# Editing a minibinder against a Carboxydothermus nucleotidyl transferase domain protein

The target was the polymerase nucleotidyl transferase domain-containing protein from Carboxydothermus.

Target sequence: MNDYIENKKIDSLLNELVMELQKVYGTKLKDVILFGSYGRGEQDKESDIDIAVIVDMDDEELKKYEEKLNDIAGEYGYRYLKVISLIDISYNKFKKYKDVVPFYRTIENEGVTLYG

Starting minibinder, 76 residues: MSIKELEEEMEKLYAELQDLAIIKKKIKKATADLPINGNPELFKKLDKLEDILIEIKNIVRAKFQEVEEALKKAKQ

The two are predicted to dock like this:
């Protein structure tokens, strides 16, 4: 019972986050990927929700959205009492380096695609 | 504590948890471009830092849970 309710809560949260990210980035949003303990299926109720946000922007452009992205994480996180990490990554860097950068490999190996 | 005071404390503690998540994010992004083979000592220190952040997060979360329980009781 509690796991069923928790799973529906998380599903609602993830759907709302994807919709909000689409509003922010529009057609430049390429992928939204759940990783970490939630991506591996090893999460507990206290686990952070780690989300990679793959965007067709370079690092300089991404920086312009940093405060907005952090605000989204905090707003939706407090609504659901979850700690959310929204990690924005340049699409071109991710595509080019995903086989060699350890962090990008982790996202690729563990990731569950929510959008894209 | 009153309901209002408990709500304010819960928001404060949640903001601290969010700040810790932002710190973790910044560390991950700052080191994403660094090759692990060229910087083994740095990656050892980053692992230790992440462990410390987890310890701090757990302390703050325990306090958050105490306040959350107190608030639930006060509202019964």
């Amino acid at each position: 019972m509690n796991d069923y309710i928790e799973n529906k809560k998380i599903d609602s949260l993830l759907n709302e986050l994807v919709m909000e990210l689409q509003k922010v980035y529009g057609t430049k949003l390429k992928d939204v990927i759940l990783f970490g303990s939630y991506g591996r299926g090893e999460q507990d109720k206290e686990s952070d929700i780690d989300i990679a946000v793959i965007v067709d922007m370079d690092d300089e452009e991404l920086k312009k959205y940093e405060e907005k992205l952090n605000d989204i994480a905090g707003e939706y996180g407090y609504r659901y009492l979850k700690v959310i990490s929204l990690i924005d990554i340049s699409y071109n860097k991710f595509k080019k380096y995903k086989d060699v950068v350890p962090f990008y490999r982790t996202i690729e190996n563990e990731g569950v695609t929510l959008y894209g | 504590m009153s309901i209002k005071e408990l709500e304010e404390e819960m928001e404060k503690l949640y903001a601290e948890l969010q700040d810790l998540a932002i710190i973790k994010k910044k560390i991950k992004k700052a080191t994403a471009d660094l090759p692990i083979n060229g910087n083994p000592e740095l990656f050892k220190k980053l692992d230790k830092l992440e462990d410390i952040l987890i310890e701090i997060k757990n302390i703050v979360r325990a306090k958050f849970q105490e306040v959350e329980e107190a608030l639930k009781k006060a509202k019964q």

The structures and binding effects described here, however plausible, were all computed rather than measured.

## Mutant 1: E68D

Following E68D, the complex was predicted to be about as stable as before. The binder's E68, on helix 2, only grazed the target's L81, and the shorter aspartate did the same. With the charge kept and so little contact at stake, there was probably little to change. The starting sequence remained the working design.

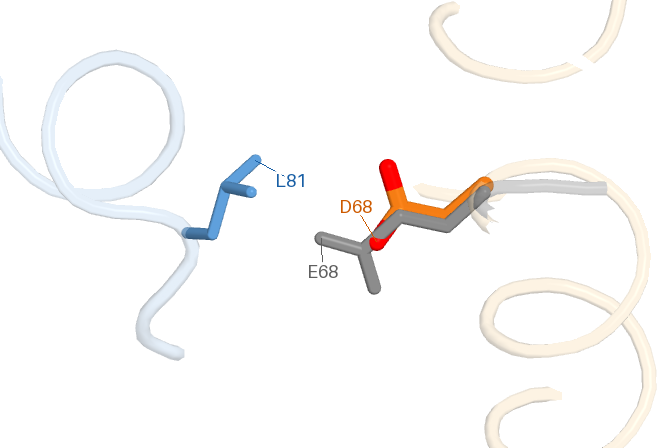
E68D beside the target's L81, with the old side chain in gray, the new one in orange and the target in blue. Throughout, dashed lines are the polar contacts of just the one model drawn; only those that persist from model to model count as bonds in the text.

## Mutant 2: K25L

The K25L variant looked like a far worse binder than the working design in the predictions, and was dropped. From helix 1, K25 had formed a salt bridge with the target's D88, hydrogen-bonded to N70 and the backbone of L86, and rested against L86 and I87.

Leucine lay against the target's S85 and I87 but made none of those polar interactions. The binder's A32 also shifted from the target's Y104 to F103. Lysine offers a greasy stem with a charged tip, and the likely lesson was that this site needed the tip as well.

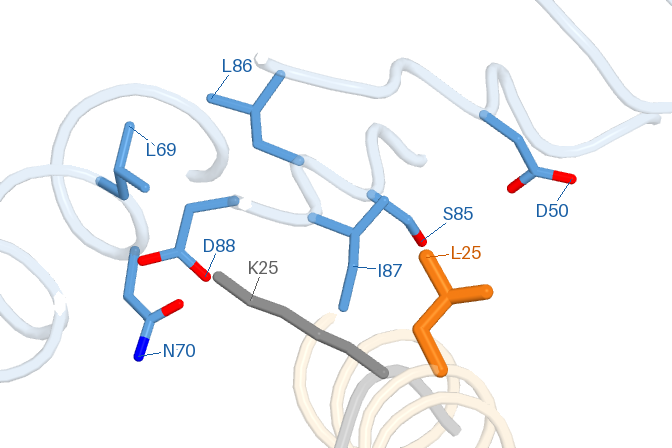
K25L among the target's N70, S85, L86, I87 and D88.

## Mutant 3: E7M

Predicted binding after E7M was about the same. E7, early in helix 1, had only brushed the target's Y78, and methionine found no lasting contact. A hydrophobic side chain generally pays off when it is buried, and this position seemed too peripheral for that. The edit was not kept.

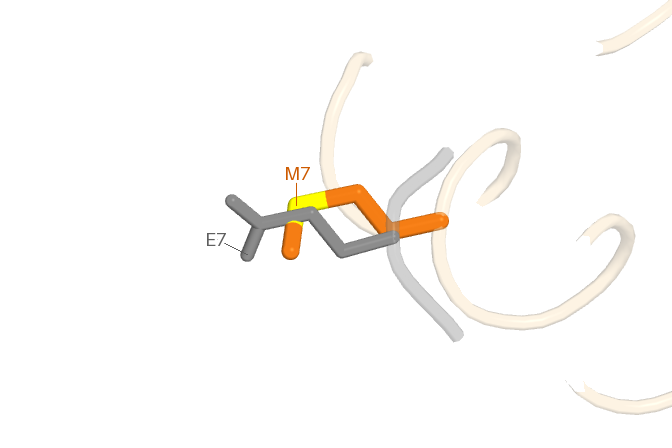
E7M on the binder, with no target residue near enough to be drawn.

## Mutant 4: K57G

Modelled engagement of the target by the K57G variant persisted essentially unchanged. On helix 2, K57 had leaned on the target's D48 and formed a salt bridge with it, and glycine lost both interactions.

Meanwhile, the binder's K24 picked up a salt bridge to D48, and its loop residue I36 reached the target's V100. A second lysine taking over the same carboxylate may have covered the loss. The working design kept K57.

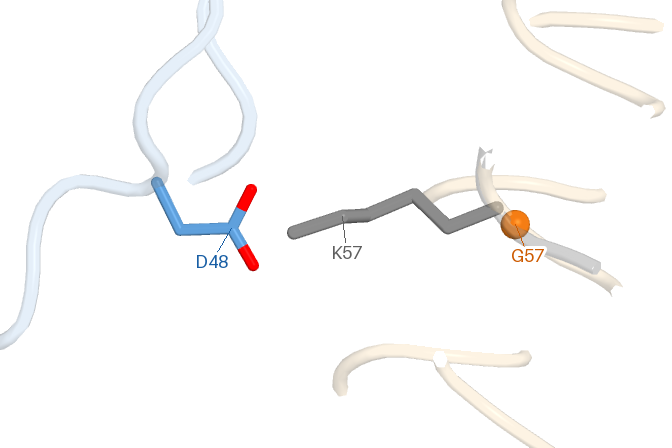
K57G next to the target's D48.

## Mutant 5: K29Y

Carrying K29Y, the design was predicted to be a weaker binder than the working design, so the edit was discarded. K29, on helix 1, had lain along the target's I87 and held D88 through both a backbone hydrogen bond and a salt bridge.

Tyrosine preserved the I87 contact and the backbone bond, but replaced the salt bridge with an ordinary hydrogen bond. That suggested a neutral donor was a poor substitute for lysine opposite this acidic residue.

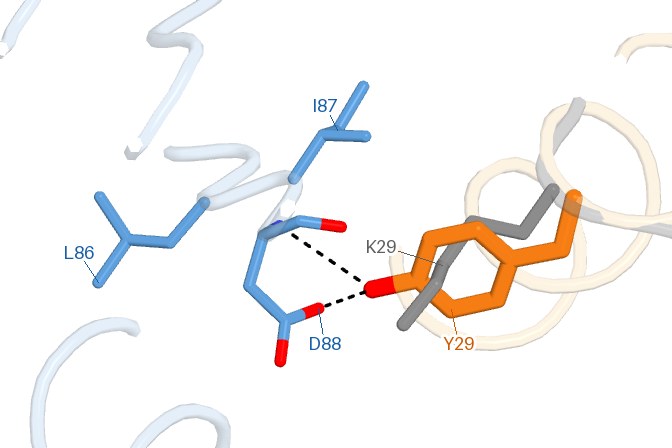
K29Y with the target's L86, I87 and D88.

## Mutant 6: I22V

I22V was computed to be roughly neutral for binding. The helix 1 isoleucine had sat against the target's N70, which valine, one carbon smaller, scarcely reached. That bit of packing against a polar side chain apparently contributed little. I22 stayed.

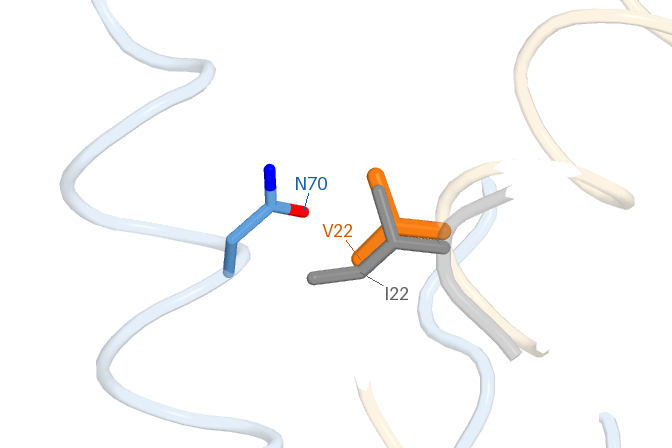
I22V opposite the target's N70.

## Mutant 7: E11T and K29R

Following E11T and K29R, both on helix 1, the modelled complex was less stable. E11 had rested on the target's Y78, whereas threonine hydrogen-bonded to it. R29 retained the salt bridge and backbone hydrogen bond to the target's D88 but no longer lay against I87.

Position 29 may need lysine's combination of charge and packing, since tyrosine and arginine each supplied only one. However, E11T could also have caused the decline. Neither edit was carried forward.

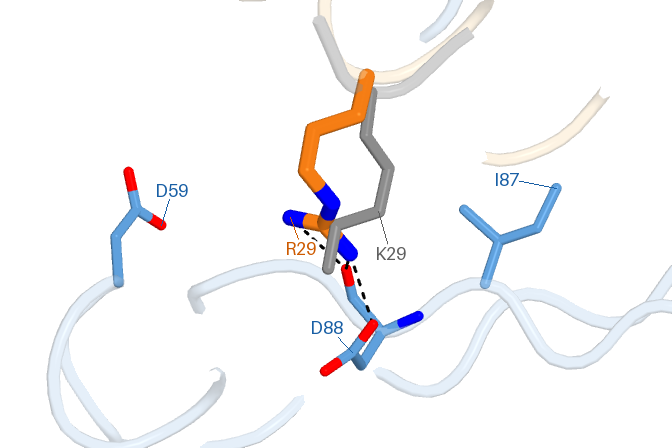
K29R with the target's D59, I87 and D88.

## Mutant 8: I23A

In the predictions, the I23A variant looked like neither a better nor a worse binder than the working design. Although its helix 1 neighbors touched the target, position 23 made no persistent contact with either side chain, which probably explained the indifference. The working design was unchanged.

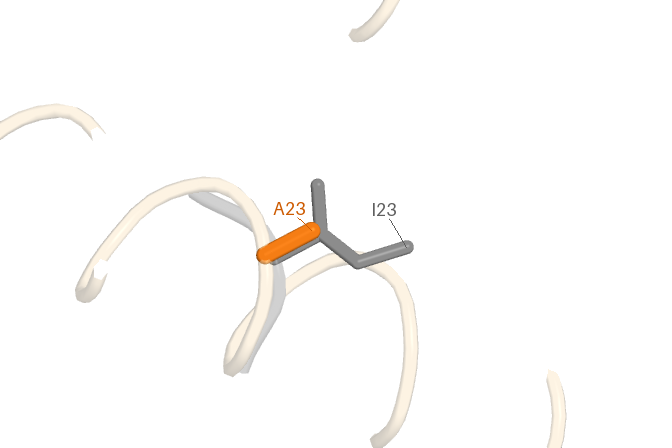
I23A, with no target residue within drawing distance.

## Mutant 9: A21P

Computed binding after A21P was far weaker, and the edit was rejected. A21, within helix 1, had lightly touched the target's V83, I84 and S85. Proline pressed more closely on V83 and S85, while the binder's K25 lost its packing against the target's L86.

Proline lacks the backbone NH that a helix uses for hydrogen bonding. It plausibly distorted or crowded the helix just one turn from the sensitive K25.

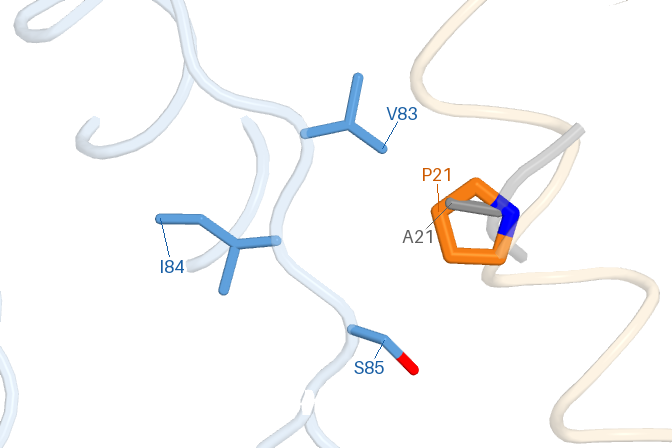
A21P facing the target's V83, I84 and S85.

## Mutant 10: E68N

Engagement of the target by the E68N variant was predicted to intensify, and it became the working design. Asparagine only skimmed the target's L81, as glutamate had. The gains appeared elsewhere, with the binder's Y14 meeting the target's G74 and its I36 meeting V100.

Since the similarly sized aspartate had made no difference, removing the negative charge may have mattered more than shortening the side chain. The local contacts did not explain the gain.

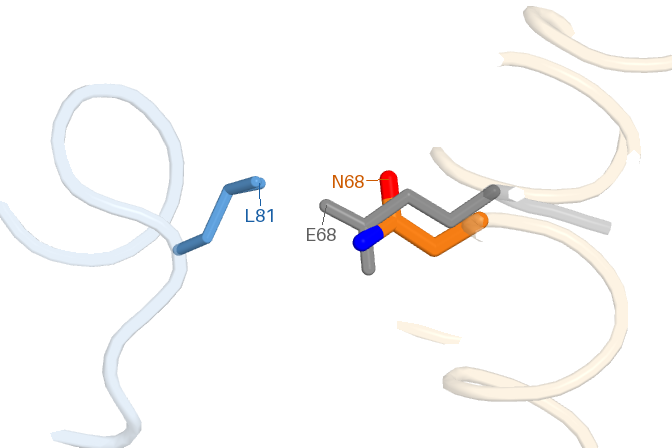
E68N near the target's L81.

## Mutant 11: A32D and K57T

Carrying A32D and K57T, the binder was expected to bind more weakly than the working design. A32, late in helix 1, had nestled against the target's Y104. Aspartate kept that contact and added a hydrogen bond to Y104 and a salt bridge to K93. T57 gave up lysine's interactions with the target's D48.

The earlier tolerance of K57G cast suspicion on A32D, as stripping water from a carboxylate beside aromatic rings can cost more than new bonds repay. Still, neither edit was tested alone, and both were dropped.

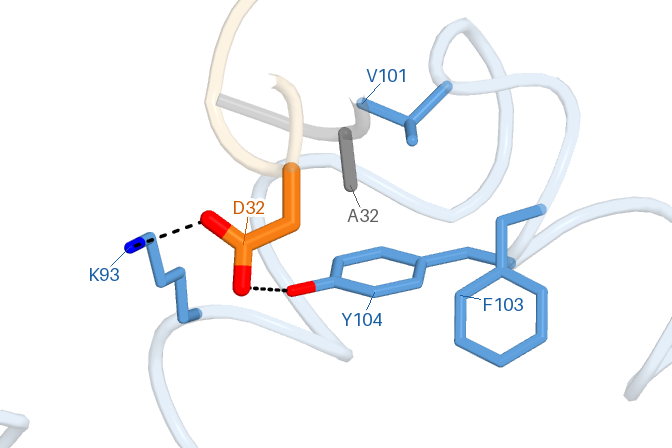
A32D among the target's K93, V101, F103 and Y104.

## Mutant 12: R61M

R61M was favorable for predicted binding and joined E68N in the working design. On helix 2, R61 had formed a salt bridge with the target's D48, lain against E46 and hydrogen-bonded to its backbone. Methionine kept only the packing on E46.

The binder's K57, already paired with D48, took over the bond to the E46 backbone, and its F64 settled against the target's Y78 and L81. Arginine's polar role may therefore have been redundant, and a slimmer, neutral residue perhaps let helix 2 sit more comfortably.

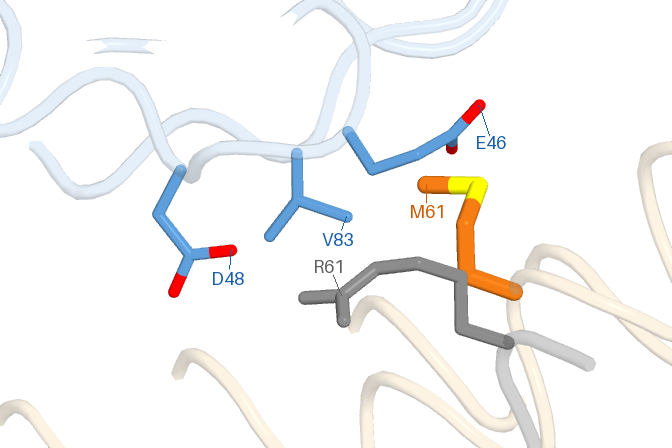
R61M with the target's E46, D48 and V83.

## Mutant 13: F64V

Following F64V, the complex was computed to be less stable, so F64 stayed. Valine on helix 2 could not reach the target's Y78 and L81 as the ring had. The binder's Y14 also lost its hydrogen bonds to the backbone of Y78 and K82, and traded contact with G74 for L81.

New contacts from the binder's Q18 to the target's G74, and a salt bridge from its K26 to E66, did not make up the difference. The bulky ring may have supported this whole corner, and valine is also less suited to helices.

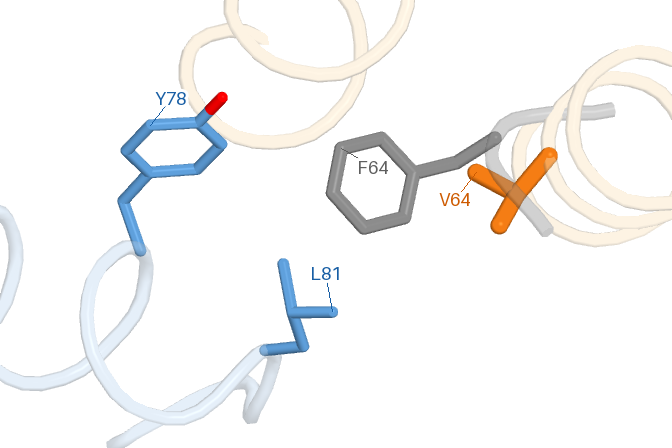
F64V beside the target's Y78 and L81.

## Mutant 14: I22S and A32H

The variant with I22S and A32H, both on helix 1, was modelled as a worse binder than the working design and was set aside. Serine lost contact with the target's N70, while histidine touched F103 as well as Y104. The binder's K29 and F43 gained packing on the target's D88 and P102, respectively.

However, the binder's E11 came off the target's Y78, Q18 lost a hydrogen bond to the N70 backbone, and K25 stopped packing against L86. Such scattered changes suggested a shifted helix, though either edit could have been responsible.

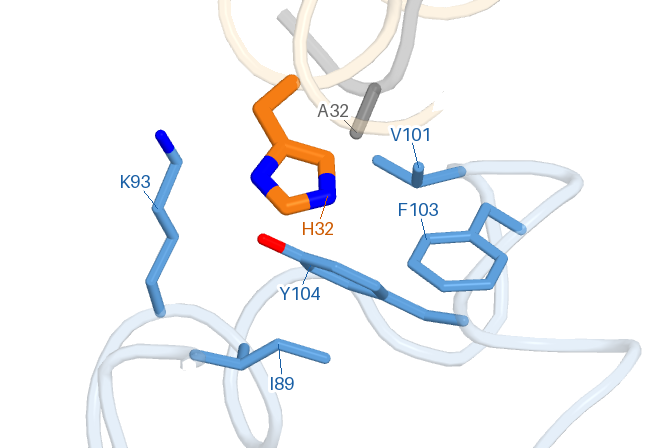
A32H surrounded by the target's I89, K93, V101, F103 and Y104.

## Mutant 15: Y14F

Binding after Y14F was predicted to be much the same. Without its hydroxyl, this helix 1 residue lost the hydrogen bonds to the backbone of the target's Y78 and K82. The ring stayed on G77 and Y78, left G74, and gained K82 and V83, while the binder's F64 lost contact with Y78.

Ring packing apparently could stand in for those bonds, so their loss alone probably did not explain F64V. The working design retained Y14.

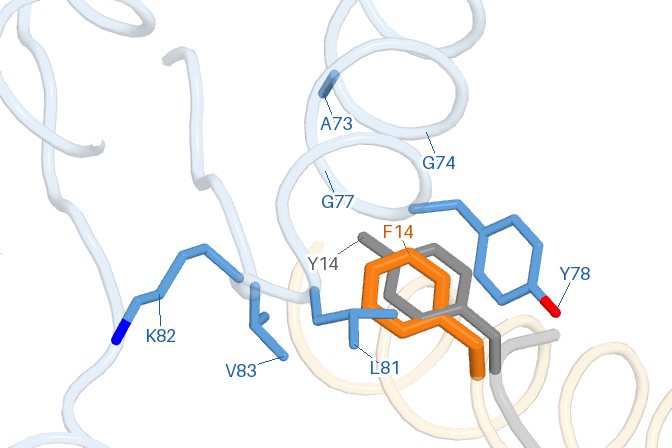
Y14F against the target's G74, G77, Y78, K82 and V83.

## Mutant 16: Q18H and K57R

Predicted engagement of the target intensified with Q18H and K57R, and both were kept. On helix 1, histidine preserved glutamine's hydrogen bond to the backbone of the target's N70 and added packing against N70, A73 and G74. On helix 2, arginine reproduced lysine's salt bridge to D48 and bond to the E46 backbone. The binder's Y14 gained packing on the target's K82, while F64 drew away from Y78 and L81.

A flat ring plausibly suited the shallow surface left by alanine and glycine, but the contributions of the two edits were not separated.

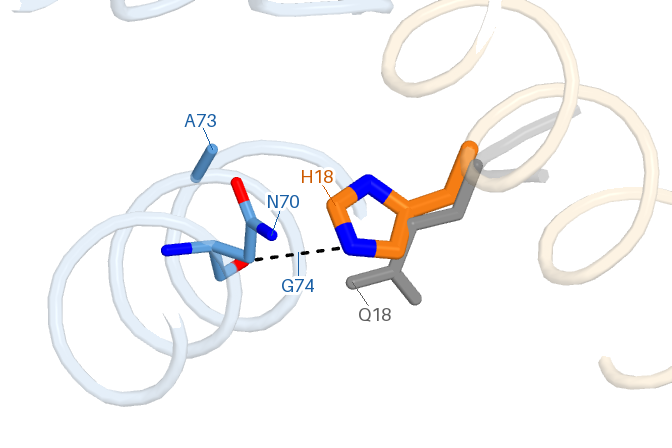
Q18H with the target's N70, A73 and G74.

## The final design

The best design carried Q18H, K57R, R61M and E68N. It was predicted to bind far better than the starting sequence, with a confidently modelled interface.

Final sequence: MSIKELEEEMEKLYAELHDLAIIKKKIKKATADLPINGNPELFKKLDKLEDILIEIRNIVMAKFQEVNEALKKAKQ

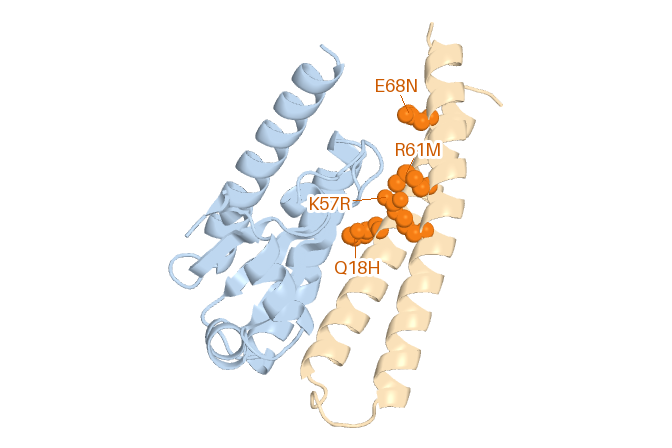
The final complex, with the target in pale blue, the binder in pale orange and the side chains that differ from the start as orange spheres.

## What this target wanted from a binder

On helix 1, the predictions favored lysines at 25 and 29, pairing with the target's D88 while packing along its strand. They also favored an aromatic ring at binder position 14, over the target's G77 and Y78, with the hydroxyl optional. The best design kept small alanines at 21 and 32, and placed H18 over the target's A73 and G74, an edit that helped when paired with K57R.

On helix 2, the favored combination was a positive residue at 57 near the target's D48, methionine at 61, bulky phenylalanine at 64 and neutral asparagine at 68. The charge at 57 had been dispensable while R61 was present.

The predictions argued most strongly against leucine at 25 and proline at 21, then against tyrosine at 29 and valine at 64. Larger or charged residues at 32 also fared poorly, though only in double mutants.